The target was the polymerase beta nucleotidyltransferase domain-containing protein from Campylobacterales.

Target sequence: MLNKNEILDYLKTLKPSLEINGISKLGIFGSYAKDSADEQSDIDVCYETSERFIQSYKGWNAFVYLDENLRNKLSQKFDKKVDLFDLNSDAPLKPLIQREALYV

Starting nanobody, numbered sequentially rather than by an antibody scheme: EVQLVESGGRLVRTGGSLRLSCAASGFTSSITLLGWFRQAPGKEREVVAAIHLSIPLRWHADSVKGRFTISRDNAKNTVYLQMNSLKPEDTAVYYCAARAVTEKPGTTIIYWGQGTQVTVSS

Co-folded model of the target and the binder:
Amino acid sequence: MLNKNEILDYLKTLKPSLEINGISKLGIFGSYAKDSADEQSDIDVCYETSERFIQSYKGWNAFVYLDENLRNKLSQKFDKKVDLFDLNSDAPLKPLIQREALYV
Amino acid sequence: EVQLVESGGRLVRTGGSLRLSCAASGFTSSITLLGWFRQAPGKEREVVAAIHLSIPLRWHADSVKGRFTISRDNAKNTVYLQMNSLKPEDTAVYYCAARAVTEKPGTTIIYWGQGTQVTVSS
């Protein structure tokens, strides 16, 4: 079964390119981060954007960038559904994610 | 196969409101990005709002921010555009769009609805 270390190792390979484009934090949360995942668990990823990213990617294009360069790569690598969470967003789940996230 | 059908476009007065709907059929987990575009006569199609299903964020173009709101009804596989304080410059054909990752690695496709006409009169 897929474990958190496999996911974190792959994220480390993606991080240099993502950082150049302005992704300032990258990690996992949820069931894989808590070692409670099963075969049906989705991969939950969090990321933080910098001002550089926001200036370069707006609206539809920001979503396209994240899909092509993060979500789809993970989904294809591990054959799992991948959800992303923007740490700059102001959502009720944010404090929980910040407490349990494992960053690369 | 994903199909998108827009409805709700009509003639309204300046300052009026409309709610556009986009009914999706064949919707699968491969679709994560939805949006509303518009095309005025003689102009290029432009994005006015977007919502991502796997990233809990919504985006609105500056020209419509504060007036238009994109939303989704998960139970009905429907995407909406609430349009308030309408202006003559909002007159356009409005299109619903969905971006999907195909089964073929490295490929994506954008599905488009047929469009719904919104006309804002003085």

All structures and outcomes described here were computed, and none was measured experimentally.

For the R99Y/I110L mutant, the predicted strength of binding shrank relative to the starting nanobody, which served as the reference. In the reference, R99 in CDR3 formed salt bridges with target D67 and E68 and lay against target W60 and V64, while binder I110 also met W60. The mutant could not be placed reliably, so its contacts were unknown. Tyrosine cannot supply a positive charge to an acidic patch, which may explain the loss, although the leucine could have contributed.

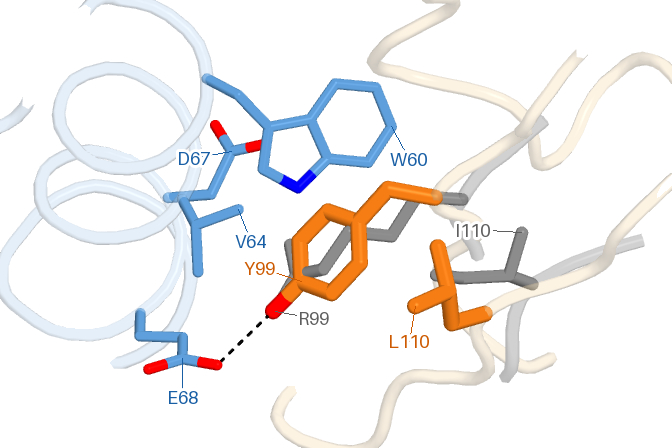
R99Y and I110L near target W60, V64, D67 and E68, with old side chains in gray, new ones in orange and target residues in blue. In every panel, a dashed line is a polar contact in that particular model; the description keeps to bonds found in a majority of the models.

When the binder was given G35V and L57F, it was predicted to bind the target far worse. G35 in CDR1 had only grazed target W60, and L57 in CDR2 had rested against target F63 and D86. No dependable binding mode emerged for the mutant. Both mutations added bulk, so crowding near the target's aromatic rings was a plausible cause.

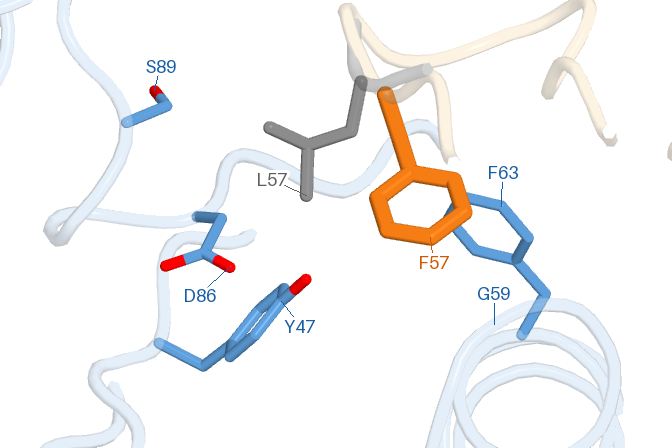
L57F, overlaid on the reference pose, near target Y47, G59, F63, D86 and S89.

In this binder, L33V with G35V sharply reduced predicted binding. L33 in CDR1 had packed against target W60 and F63, and the mutant's position on the target was uncertain. A shorter side chain might have reached those rings less well. However, this large loss shared G35V with the previous one, suggesting that the nanobody had little room for a branched side chain at position 35.

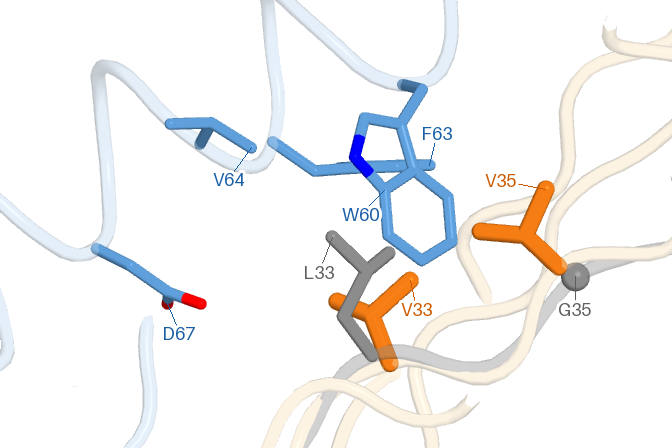
L33V and G35V, overlaid on the reference pose, near target W60, F63, V64 and D67.

The S54K/R99S mutant was predicted to bind the target worse. The backbone of S54 in CDR2 had been hydrogen-bonded to the backbone of target L84, but the mutant complex was too uncertain to show whether that bond survived. Serine at binder position 99 offered neither the charge to pair with target D67 and E68 nor the length of arginine. The result again pointed to a role for R99, without excluding a penalty from the lysine.

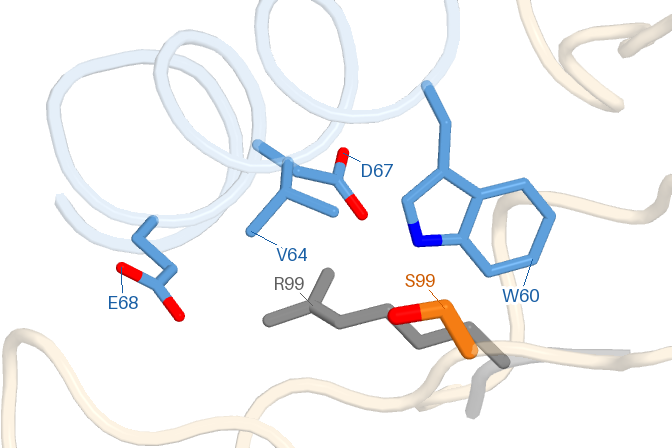
R99S beside target W60, V64, D67 and E68.

For the P56V/W59S mutant, the computed strength of binding fell. In CDR2, P56 had leaned on target F85 and W59 on target G59, and no trustworthy contacts could be assigned to their replacements. A glycine leaves backbone exposed for a broad ring to cover, which serine could hardly do. Losing the proline may also have loosened the loop.

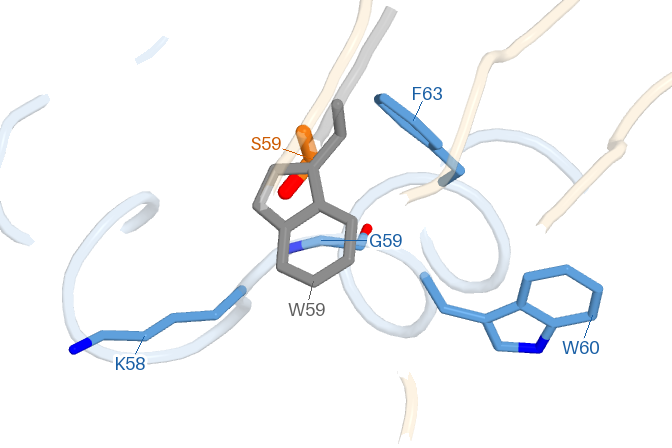
W59S beside target K58, G59, W60 and F63.

Given G35I and P56W, the binder was expected to bind far worse. Its orientation was not resolved, leaving open how the larger residues sat near target W60 and F85, respectively. Isoleucine fitted the pattern of large losses whenever binder G35 gained a side chain, though a tryptophan in place of proline could also have disturbed CDR2. The starting nanobody remained the reference.

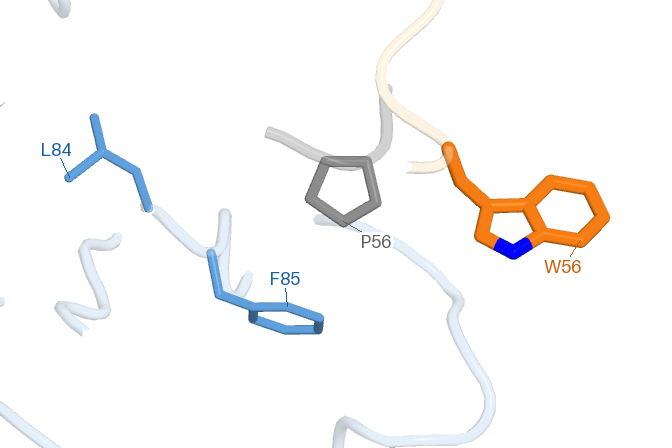
P56W, overlaid on the reference pose, near target L84 and F85.

Together, V101F and P105T in CDR3 boosted predicted binding. V101 had only skimmed target R71, N72 and Q76, whereas F101 packed against N72 and Q76. Binder position 105 stayed in marginal contact with target Q76, and binder R99 gained packing against target E68. The larger ring probably reached a stretch of helix that valine left mostly uncovered, although the two mutations were not tested apart. Both were carried forward in the new reference.

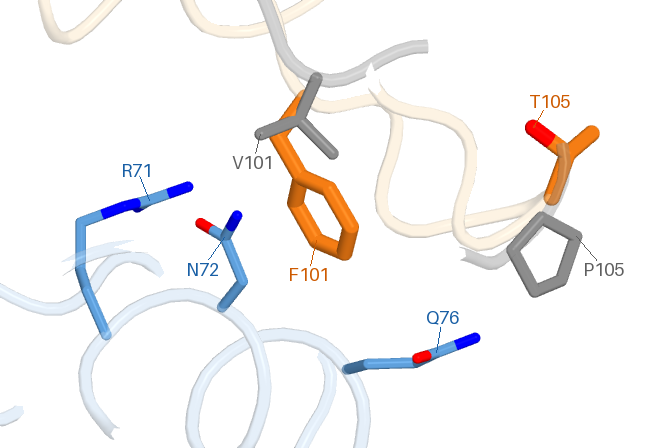
V101F and P105T beside target R71, N72 and Q76.

The L33I/E103R mutant was predicted to bind the target far better. Binder I33 kept the contacts with target W60 and F63 and added V64. In CDR3, E103 had packed only against target S75, while R103 also reached D79 and K80 and formed a salt bridge with D79. Binder W59 additionally came to rest on target F63. Fuller coverage of the hydrophobic patch and a charge complementary to D79 could both have contributed. This mutant became the reference.

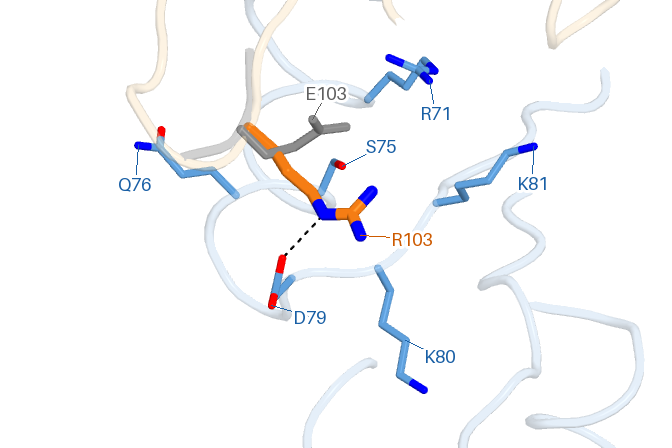
E103R among target R71, S75, Q76, D79, K80 and K81.

For the I33N/W59K mutant, the modelled strength of binding dropped steeply. Binder I33 had covered target W60, F63 and V64, and binder W59 had covered target G59 and F63. The mutant had no reliable placement. Because both mutations exchanged a hydrophobic partner of F63 for a polar or charged one, poorer burial of that patch was the likely explanation.

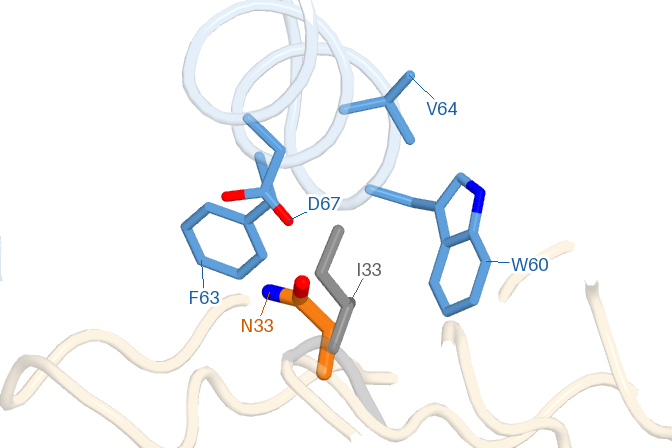
I33N, overlaid on the reference pose, near target W60, F63, V64 and D67.

When the binder received H52N and S54A in CDR2, it was predicted to bind far worse. H52 had packed against target F63 and D67 and hydrogen-bonded to D67, but N52 retained only the F63 contact. Binder S54, which in this reference hydrogen-bonded to target R71, became an alanine that merely rested against it. The loss of these polar interactions probably mattered, with asparagine perhaps too short to reach D67 as histidine had.

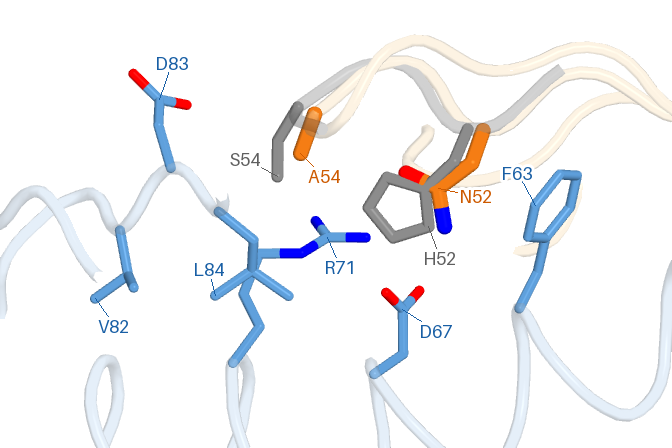
S54A and H52N near target F63, D67, R71, V82, D83 and L84.

In this binder, L34Y with I110T strengthened predicted binding. Position 34 in CDR1 only brushed target W60, as either leucine or tyrosine. In CDR3, I110 had also made only slight contact with W60 in this reference, whereas T110 packed against it. Binder R99 meanwhile lost its packing against target E68. The smaller threonine may have let the loop settle closer to the ring, but these modest shifts did not clearly explain the gain. Both mutations were kept in the new reference.

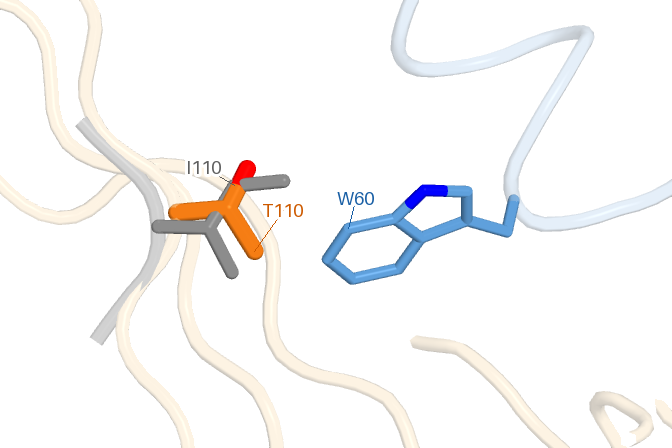
I110T beside target W60.

The F101Q/T110I mutant bound the target far worse in the prediction. Binder Q101 still packed against target N72 and added a hydrogen bond to it, and I110, like T110, lay against target W60. Elsewhere, binder R99 gained a salt bridge with target D67, but binder S54 lost a hydrogen bond to the target V82 backbone, and binder I55 and R103 lost packing against target F63 and D79, respectively. Contacts at the mutated sites did not account for the drop, which may have reflected a wider shift in fit that the new polar bonds could not offset.

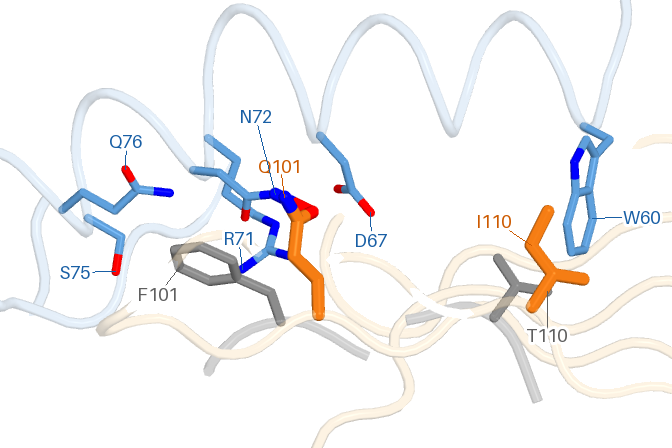
F101Q and T110I near target W60, D67, R71, N72, S75 and Q76.

For the I33H/G35D mutant, the predicted strength of binding declined greatly. Binder I33 had sat against target W60, F63 and V64, with binder G35 at the edge of W60, and the new residues could not be located with confidence. A polar ring and a carboxylate would probably be costly to bury beside this nonpolar surface. Like valine and isoleucine, aspartate also added bulk where glycine had left space.

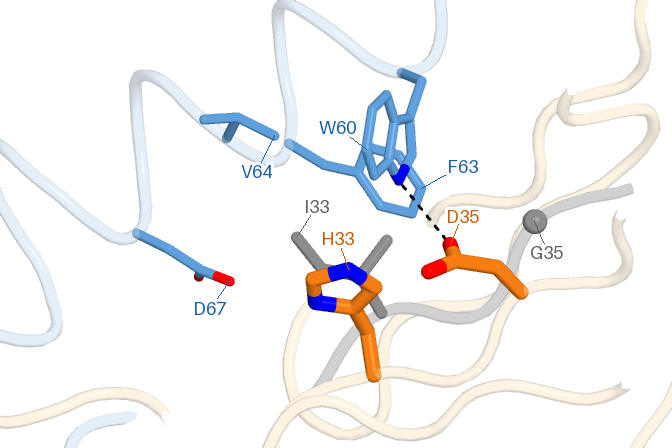
I33H and G35D near target W60, F63, V64 and D67.

Given T32V and R103E, the binder was expected to bind worse. In CDR1, V32 preserved the packing of T32 against target R71 but, lacking a hydroxyl, lost its hydrogen bond to target D67. Binder E103 kept contact with target S75 and made a backbone hydrogen bond to target Q76, yet no longer reached D79 or K80. The loss of the D79 salt bridge agreed with the earlier case for arginine, although the missing bond to D67 may have shared responsibility.

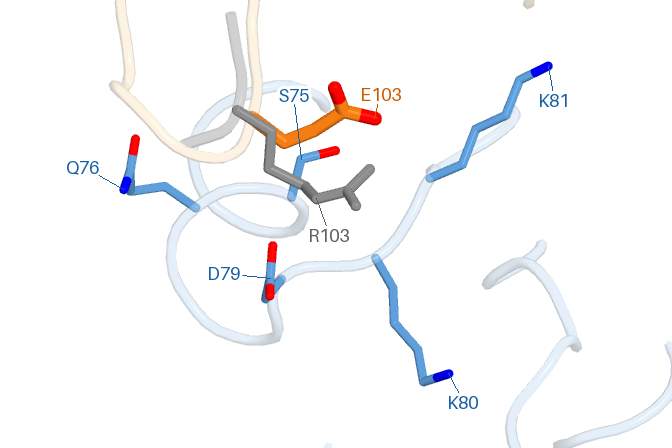
R103E beside target S75, Q76, D79, K80 and K81.

In combination, Y34L and S54T left predicted binding about the same. Binder position 34 remained at the fringe of target W60. In this reference, binder S54 had hydrogen-bonded to target D83 and the V82 backbone, whereas T54 only grazed target R71, D83 and L84. Binder I55 also lost its packing against target F63. Unless the two mutations offset each other, neither the tyrosine nor the serine's bonds were essential. By inference, I110T was the likelier source of the earlier gain with L34Y, and H52N of the loss with S54A. The reference was unchanged.

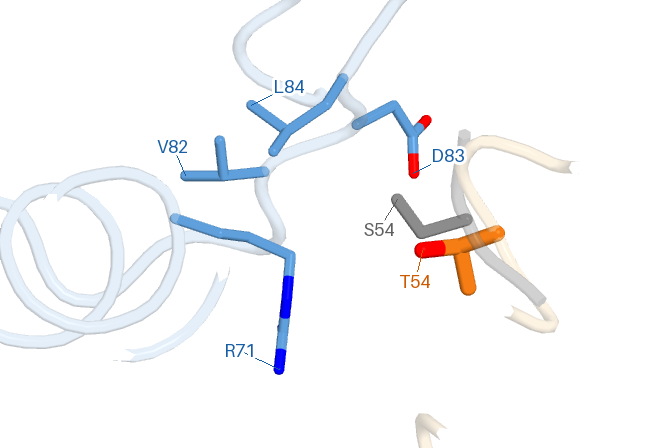
S54T near target R71, V82, D83 and L84.

The W59Q/F101V mutant was predicted to bind the target far worse. Binder W59 had spanned target K58, G59 and F63, whereas Q59 engaged only G59, through packing and a hydrogen bond to its backbone. Binder V101 still met target N72, and binder G106 gained a backbone hydrogen bond to that residue. However, binder S54 lost its bonds to target V82 and D83, and binder R103 its packing against target S75. Smaller residues and new hydrogen bonds apparently could not replace the broad aromatic surfaces, though the share of each ring was unresolved.

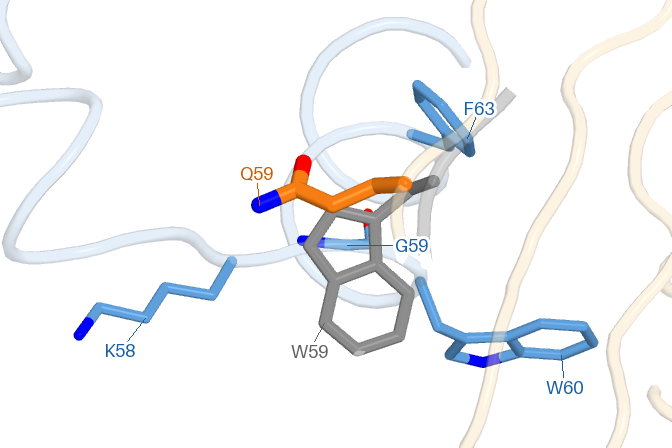
W59Q beside target K58, G59, W60 and F63.

The best design overall was the reference carrying L33I, L34Y, V101F, E103R, P105T and I110T. It was predicted to bind far better than the starting nanobody, and its interface was modelled with confidence.

Final sequence: EVQLVESGGRLVRTGGSLRLSCAASGFTSSITIYGWFRQAPGKEREVVAAIHLSIPLRWHADSVKGRFTISRDNAKNTVYLQMNSLKPEDTAVYYCAARAFTRKTGTTITYWGQGTQVTVSS

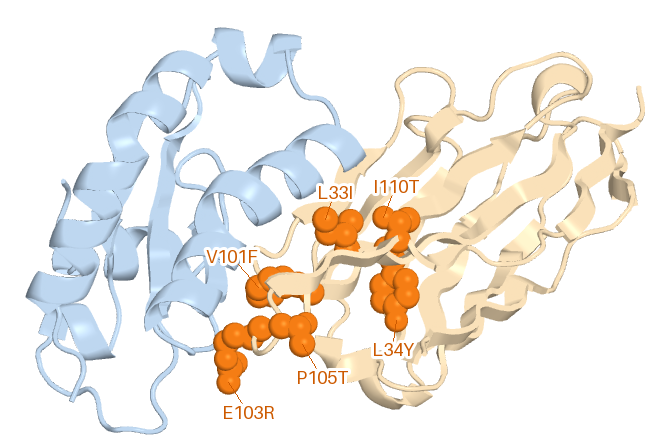
The whole final complex, with the target in pale blue, the binder in pale orange and side chains that differ from the start as orange spheres.

Taken together, the predictions favored a binder that covered the hydrophobic patch of target W60, F63 and V64 and met the nearby acidic residues with complementary groups. Because mutations came in pairs, preferences at single positions remained inferences. Over the patch, the favored binder residues were an aliphatic isoleucine at 33, a broad tryptophan at 59 and probably a compact threonine at 110, supported by packing from F37, A50, I55, L57 and A97. Arginines at binder positions 99 and 103 paired with target E68 and D79, binder T32 and H52 hydrogen-bonded to target D67, and an aromatic ring at binder position 101 lay against target N72. Binder position 34 appeared to accept leucine or tyrosine, and position 54 serine or threonine. The predictions disfavored replacing glycine at binder position 35, putting polar residues at 33, giving up the rings at 52, 59 or 101, and removing the positive charge at 99 or 103.